Q: Which surface of the target, a Salmonella lipoprotein, does this nanobody cover? Here are the starting sequences.

Target: MKLRYAITLLLCLFLSACTLPDRFSDVAFQQLTLLQARSTRFLQDAARIPWQKETLLKDDRDIRQIFFQAERVARQRGDKHRLDNLALLKDHYLRLYARVMQHKQPLTYIQAERYQQQNNQVWKLAMQGECLRWGARCAQRDQNGVY

Nanobody: QVQLVESGGGLVQPGGSLRLSCAASGFTSDFNNLAAMGWFRQAPGQGLEAVAAIYFLVDKTYYADSVKGRFTISRDNSKNTLYLQMNSLRAEDTAVYYCAASRFLQKFRPSSITYWGQGTLVTVSS

Computed backbone of the complex, before any changes:
Amino acid sequence: MKLRYAITLLLCLFLSACTLPDRFSDVAFQQLTLLQARSTRFLQDAARIPWQKETLLKDDRDIRQIFFQAERVARQRGDKHRLDNLALLKDHYLRLYARVMQHKQPLTYIQAERYQQQNNQVWKLAMQGECLRWGARCAQRDQNGVY
Amino acid sequence: QVQLVESGGGLVQPGGSLRLSCAASGFTSDFNNLAAMGWFRQAPGQGLEAVAAIYFLVDKTYYADSVKGRFTISRDNSKNTLYLQMNSLRAEDTAVYYCAASRFLQKFRPSSITYWGQGTLVTVSS
Repeated sequence: MKLRYAITLLLCLFLSACTLPDRFSDVAFQQLTLLQARSTRFLQDAARIPWQKETLLKDDRDIRQIFFQAERVARQRGDKHRLDNLALLKDHYLRLYARVMQHKQPLTYIQAERYQQQNNQVWKLAMQGECLRWGARCAQRDQNGVY
Repeated sequence: QVQLVESGGGLVQPGGSLRLSCAASGFTSDFNNLAAMGWFRQAPGQGLEAVAAIYFLVDKTYYADSVKGRFTISRDNSKNTLYLQMNSLRAEDTAVYYCAASRFLQKFRPSSITYWGQGTLVTVSS
């Protein structure tokens, strides 16, 4: 193969990669998925009988650490949109945490169902929003809405 | 499909008040399908500015620094209506105000908006 032909092919591949609009950030999506899983576990533990105070405090520390690392990664990448979105999600979690811990007793069945439904919807809409920022790369899990 | 119709704009003197309304309607006509609603404004020769927003599922409101303490956003789920109470109005509040809604949970900014209203003009002048 002639050298100029190889260099031309390499430049075309490089330029194509640079112009591809759809590079989905696996790290951002993985971090949101992990936060959803851990907040779901927090609510499961909050409904356990008897009251699981130490377990809930450990769940909380884990969730806050994940938020901290997600914010750090977003700052390092200069991703202000992700930082703004993480702030909304962190506020959601902190309000949920406060509601759970205020009563110092297990969630009732109805409370646990409501909190899980709300939490699942928040994370679903957050992951859909992240997918929208990067195009429809989340098709295997969820579809963008029709307007 | 959601449709947003603003009303309540007009001419007002500095220091006055106005209340903007945004009626949401459409195929399902239901706030439960929206993650957020709020208001943008565009002054002559300027870009869009987010004024205020409600994030429904996370029970959070946002206000631009320029309007904090003067404007209040609220909703009436029974009427599918969003309100912006604007008090202590100033000349710099003169703009076209747009109601906006998003189906997704992200920071309220133009690129995140799913549905736009047509706008209502607010003029603050002596």

A: It covers a helical surface formed by two stretches of the target, His81 to Arg95 and Gln118 to Arg133. Hydrophobic residues such as Leu88, Val122 and Leu125 lie there among polar and charged ones, and the binder meets them with its CDR2 and CDR3 loops. Numbering runs sequentially along each chain and follows no antibody scheme. Every structure and binding outcome here is computed, with nothing measured.

Q: With that nanobody as the baseline, what does Leu105→Gly do?

A: The binder's Leu105, in CDR3, rests against target Leu125, and their backbones share a hydrogen bond. Computed binding goes down sharply. The mutant has no reliable pose from which to read contacts, but glycine probably both removes hydrophobic packing and loosens the backbone that makes the bond.

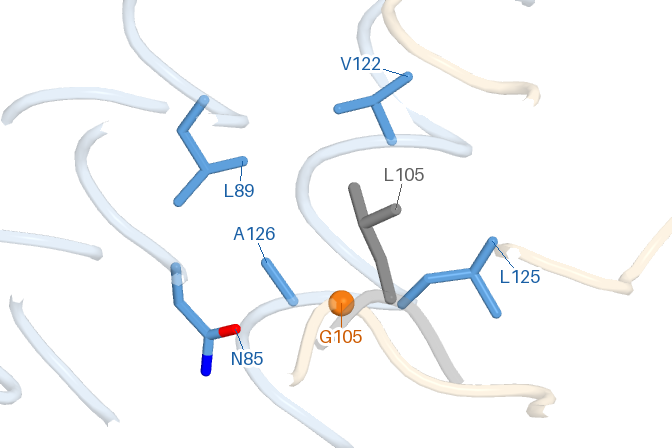
Binder Leu105→Gly, with the old side chain in gray, the new residue in orange, and target residues including Val122, Leu125 and Ala126 in blue. Throughout, dashed lines are the polar contacts of just the one model drawn; the text follows the consensus of the predictions, so the two can differ.

Q: What about Tyr55→Arg/Arg109→His?

A: Tyr55 in CDR2 lies against target Leu88. Arg109 in CDR3 touches and hydrogen-bonds to target His81, and forms a salt bridge with Asp84. The pair comes out far behind in the prediction, with no dependable placement. A charge beside leucine may be unwelcome, and histidine has less reach than arginine, but the two effects cannot be separated.

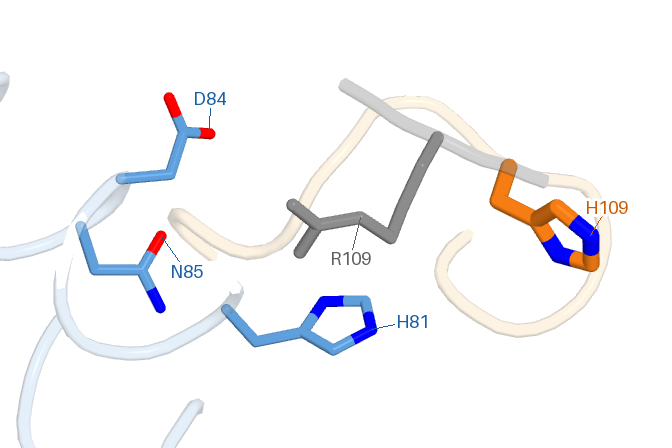
Binder Arg109→His with target His81, Asp84 and Asn85.

Q: How does Tyr55→Val/Phe104→Thr fare?

A: This replaces two aromatic residues, the tyrosine on target Leu88 and a CDR3 phenylalanine covering target Gln128, Gly129 and Leu132. It is predicted to be very harmful, and the new contacts are uncertain. Smaller side chains may cover too little surface, though neither mutation can be blamed individually.

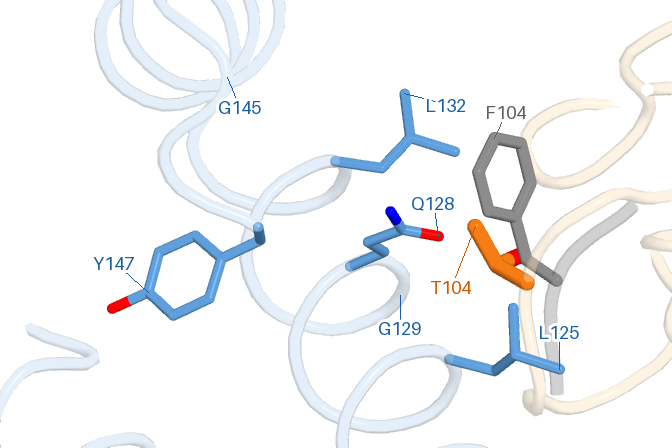
Binder Phe104→Thr with target Leu125, Gln128, Gly129 and Leu132.

Q: And Gln106→Pro?

A: Gln106 in CDR3 sits against target Gly129. With proline, computed binding drops steeply and no trustworthy pose emerges. Proline restricts the backbone and lacks glutamine's amide side chain, so it could distort the loop as well as sacrifice a contact.

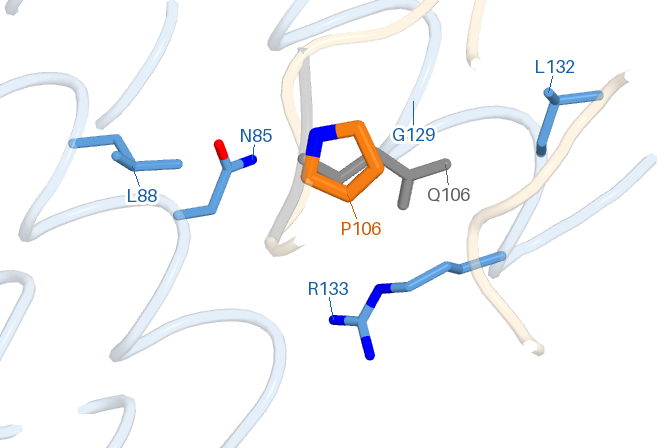
Binder Gln106→Pro with target Asn85, Gly129 and Arg133.

Q: What happens with Tyr55→Asn?

A: Here only the binder's ring on target Leu88 is replaced. The mutant falls far behind in the prediction. Its placement is unresolved, but this single mutation shows that the position matters, perhaps because a short, polar side chain cannot reproduce tyrosine's reach and packing.

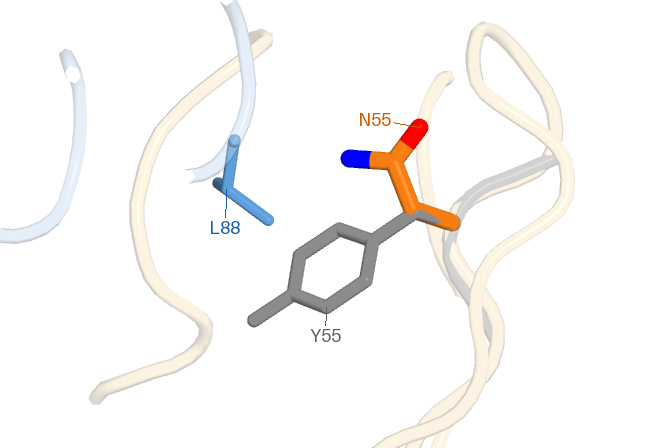
Binder Tyr55→Asn beside target Leu88, with the mutant laid onto the baseline's pose.

Q: What about Tyr55→Gln/Tyr115→Ile?

A: Tyr55 contacts target Leu88, whereas Tyr115 in CDR3 has no consistent partner on the target. The combination is predicted to be harmful, and its pose is uncertain. Losing Tyr55 is a plausible cause, although this pair cannot tell us why the setback is milder than with asparagine.

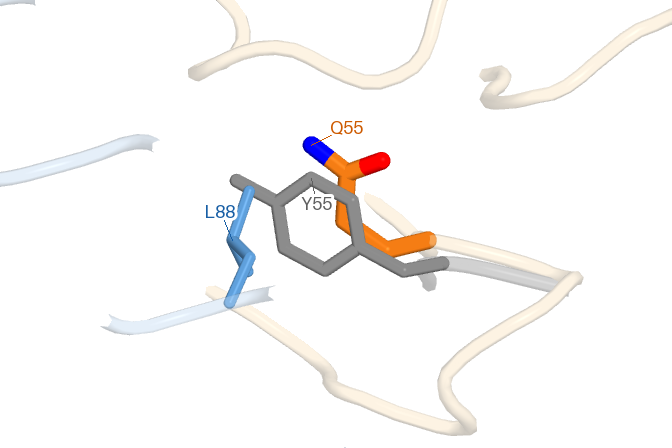
Binder Tyr55→Gln beside target Leu88.

Q: How does Gln106→Thr compare with the baseline?

A: It swaps the glutamine over target Gly129 for a shorter, branched polar residue. Computed binding goes down, leaving no clear arrangement to inspect. Polarity alone seems insufficient here, and glutamine's length and flexibility may matter.

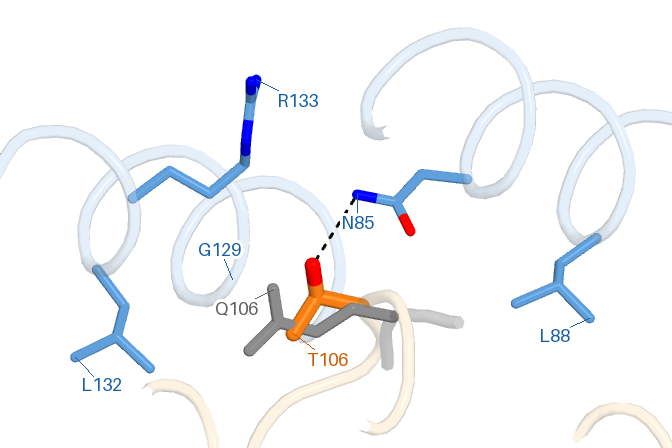
Binder Gln106→Thr with target Asn85, Gly129 and Arg133.

Q: And Thr114→Asn?

A: Thr114 in CDR3 makes no lasting contact with the target. The mutation is predicted to be harmless, with no clear gain, so the baseline stays. Asparagine finds no regular partner either, which probably explains the tolerance. Elsewhere, binder Arg109 loses its hydrogen bond to target His81 at no apparent cost.

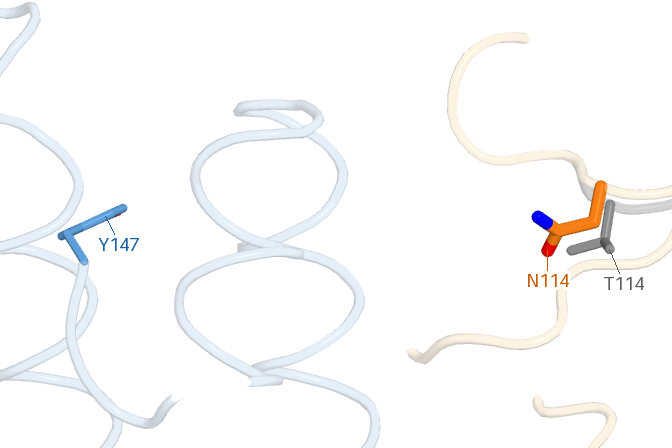
Binder Thr114→Asn with target Tyr147.

Q: What does Gln106→Trp do?

A: It puts a large aromatic group where the binder's glutamine meets target Gly129. This mutant comes out behind in the prediction and cannot be placed reliably. Tryptophan may be too bulky. Together with proline and threonine, it suggests a preference for a slender, flexible, polar side chain.

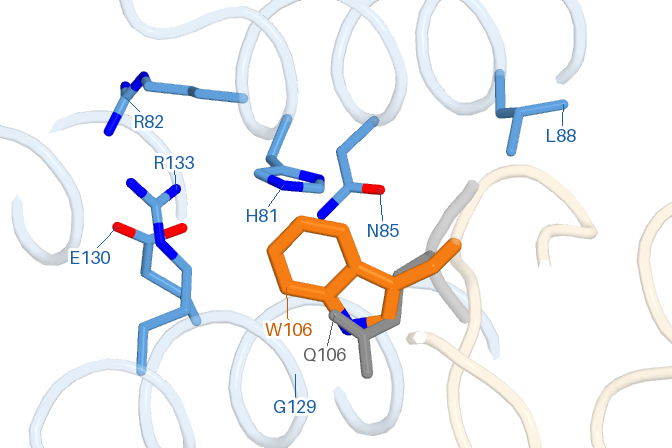
Binder Gln106→Trp with target Asn85, Gly129, Glu130 and Arg133.

Q: What about Arg109→Gln/Tyr115→Lys?

A: The binder's arginine engages target His81 and Asp84, while its Tyr115 has no stable contact. The prediction puts this mutant about level with the baseline, and it is not carried forward. Gln109 keeps a hydrogen bond to His81 but gives up the packing there and the salt bridge to Asp84. Lys115 remains unengaged, and binder Leu105 gains contact with target Val122. The salt bridge therefore looks dispensable, at least in this combination.

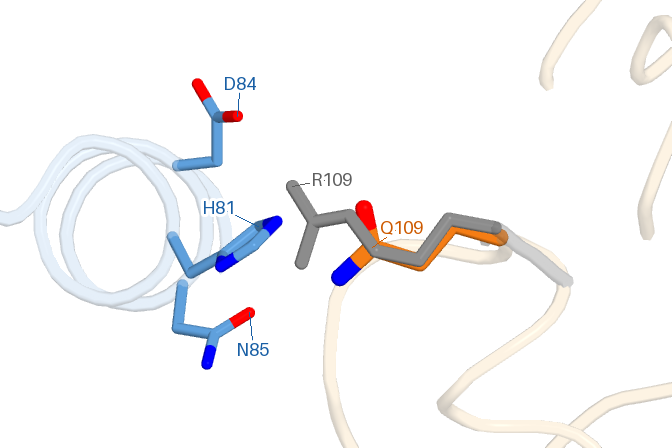
Binder Arg109→Gln with target His81, Asp84 and Asn85.

Q: How does Phe104→Leu/Arg109→Asn fare?

A: This replaces the binder's ring on target Gln128, Gly129 and Leu132, along with the arginine at target His81 and Asp84. Computed binding goes down, and the pose is unsettled. Asparagine might be too short to reach His81 as glutamine does, but the leucine could also be responsible.

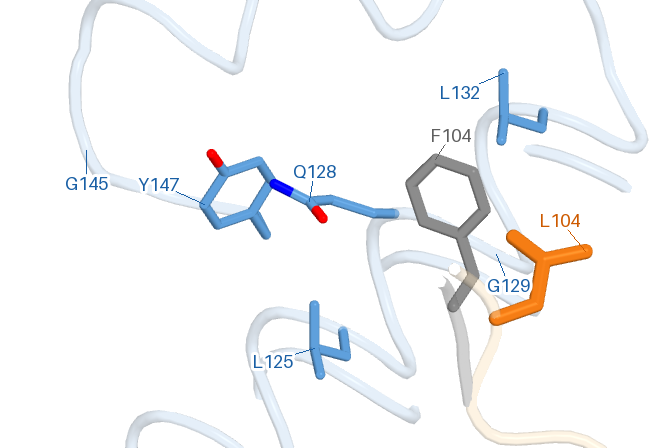
Binder Phe104→Leu with target Leu125, Gln128, Gly129 and Leu132.

Q: And Leu57→Val?

A: Leu57 in CDR2 nestles among target Gln121, Val122 and Leu125, with its backbone hydrogen-bonded to Gln118. Valine comes out ahead in the prediction, and this mutant becomes the baseline. It keeps the same partners, so the contacts do not explain the gain. A compact side chain branching near the backbone may simply fit more comfortably.

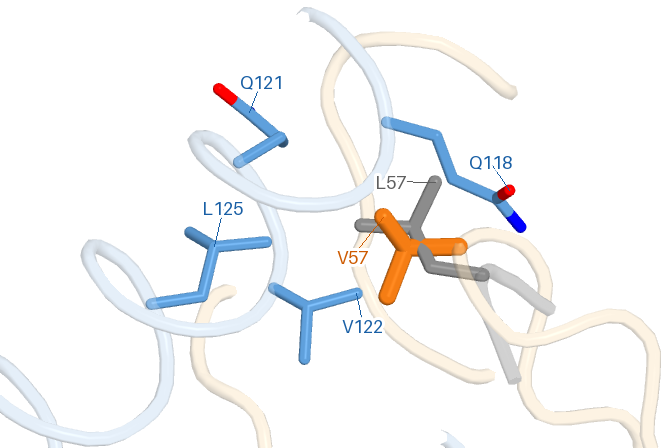
Binder Leu57→Val with target Gln118, Gln121, Val122 and Leu125.

Q: What happens with Lys60→Asp/Phe104→Gly?

A: In this baseline, Lys60 in CDR2 lies against target Asp91 and forms a salt bridge with it, while Phe104 covers target Gln128, Gly129 and Leu132. The pair is predicted to be helpful, and both mutations join Val57 in the baseline.

Asp60 now makes a salt bridge with target Arg95, and Gly104 only grazes the target. Binder Ala35 in CDR1 gains contact with target Leu125, while the backbone of binder Asp59 loses its hydrogen bond to Arg95. The new charge pairing may be more favorable, or removing the ring may let the nanobody settle differently. Neither mutation appears alone, so the credit stays with the pair.

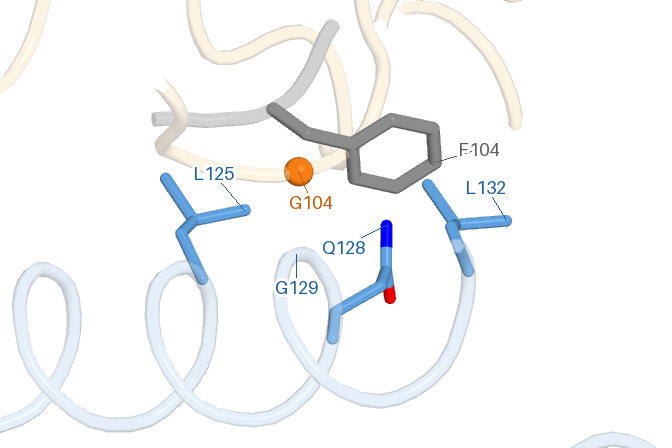
Binder Phe104→Gly with target Leu125, Gln128, Gly129 and Leu132.

Q: What does Tyr55→Phe do?

A: It removes just the hydroxyl from the binder's ring on target Leu88. Computed binding goes down a long way, so tyrosine stays. Phenylalanine holds no consistent contact with the target, suggesting that a ring alone is insufficient. The hydroxyl may help position it, although no hydrogen bond from Tyr55 to the target is evident to explain so large a loss.

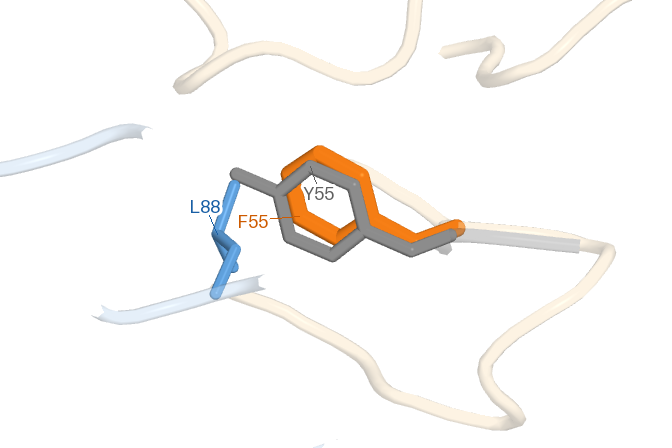
Binder Tyr55→Phe beside target Leu88.

Q: What about Val58→Leu?

A: Val58 in CDR2 currently touches target His92 and Val122, and its backbone hydrogen-bonds to Arg95. Computed binding goes up, and Leu58 enters the baseline. Leucine keeps both packing partners without that hydrogen bond, and binder Gln106 gains contact with target Arg133. The longer hydrophobic side chain may fill the space between His92 and Val122 more fully.

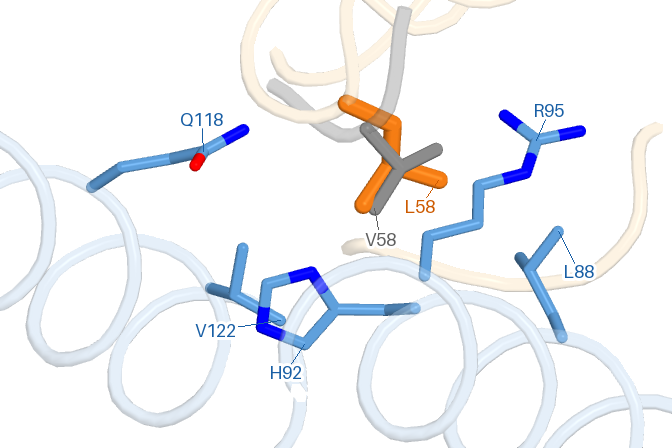
Binder Val58→Leu with target His92, Arg95 and Val122.

Q: How does Val57→Leu compare?

A: This restores the original residue where the binder's valine meets target Gln121, Val122 and Leu125 and bonds through its backbone to Gln118. The mutant comes out behind in the prediction, so valine stays. Once again the partners are unchanged and offer no explanation, but the preference for valine holds in both backgrounds, consistent with a subtle difference in fit.

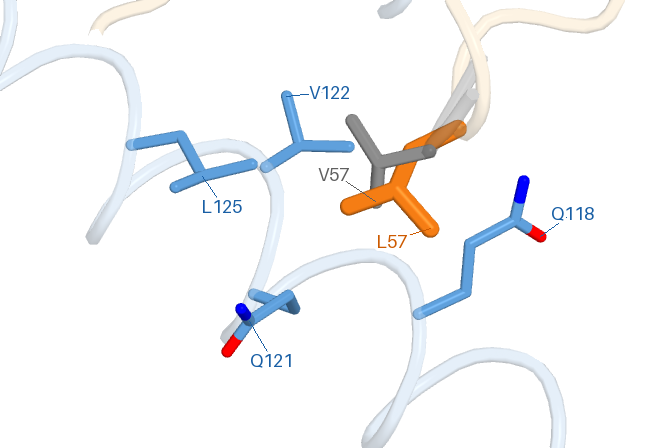
Binder Val57→Leu with target Gln118, Gln121, Val122 and Leu125.

Q: Which design is best overall?

A: The nanobody carrying Leu57→Val/Val58→Leu/Lys60→Asp/Phe104→Gly comes out far ahead of the start in the prediction, and its interface is modelled with confidence.

Its sequence is: QVQLVESGGGLVQPGGSLRLSCAASGFTSDFNNLAAMGWFRQAPGQGLEAVAAIYFVLDDTYYADSVKGRFTISRDNSKNTLYLQMNSLRAEDTAVYYCAASRGLQKFRPSSITYWGQGTLVTVSS

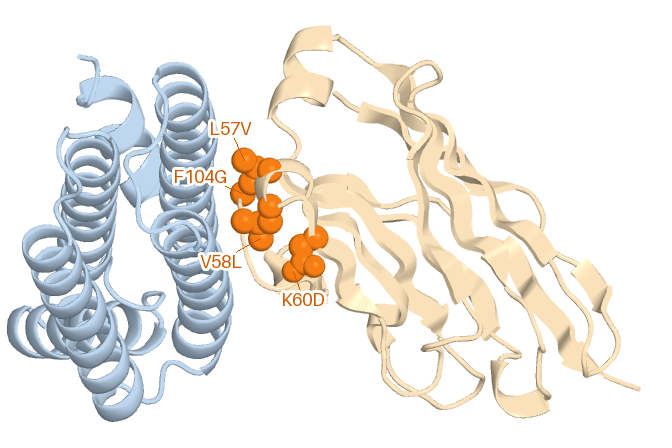
The whole final complex, with the target in pale blue, the binder in pale orange, and side chains that differ from the start as orange spheres.

Q: What does this target want from a binder?

A: In CDR2, the predictions favor tyrosine at 55 against target Leu88, a compact valine at 57 against target Gln121, Val122 and Leu125, and a longer leucine at 58 against target His92 and Val122. Neighboring hydrophobic positions thus prefer different sizes.

In CDR3, they favor leucine at 105, which meets target Leu125 through both side chain and backbone. They also favor glutamine at 106, which in the best design touches target Asn85, Gly129 and Arg133 and hydrogen-bonds to the Gly129 backbone. Binder Lys107 contacts target Asp84 and Asn85, though no mutant tests it. Position 109 seems to accept a long polar residue that reaches target His81. Aspartate at 60, facing target Arg95, is favored together with glycine at 104, even though the aspartate sits near the like charge of target Asp91.

The predictions argue against replacing the binder's Tyr55, even with phenylalanine, stripping Leu105 to glycine, or putting proline, threonine or tryptophan at 106.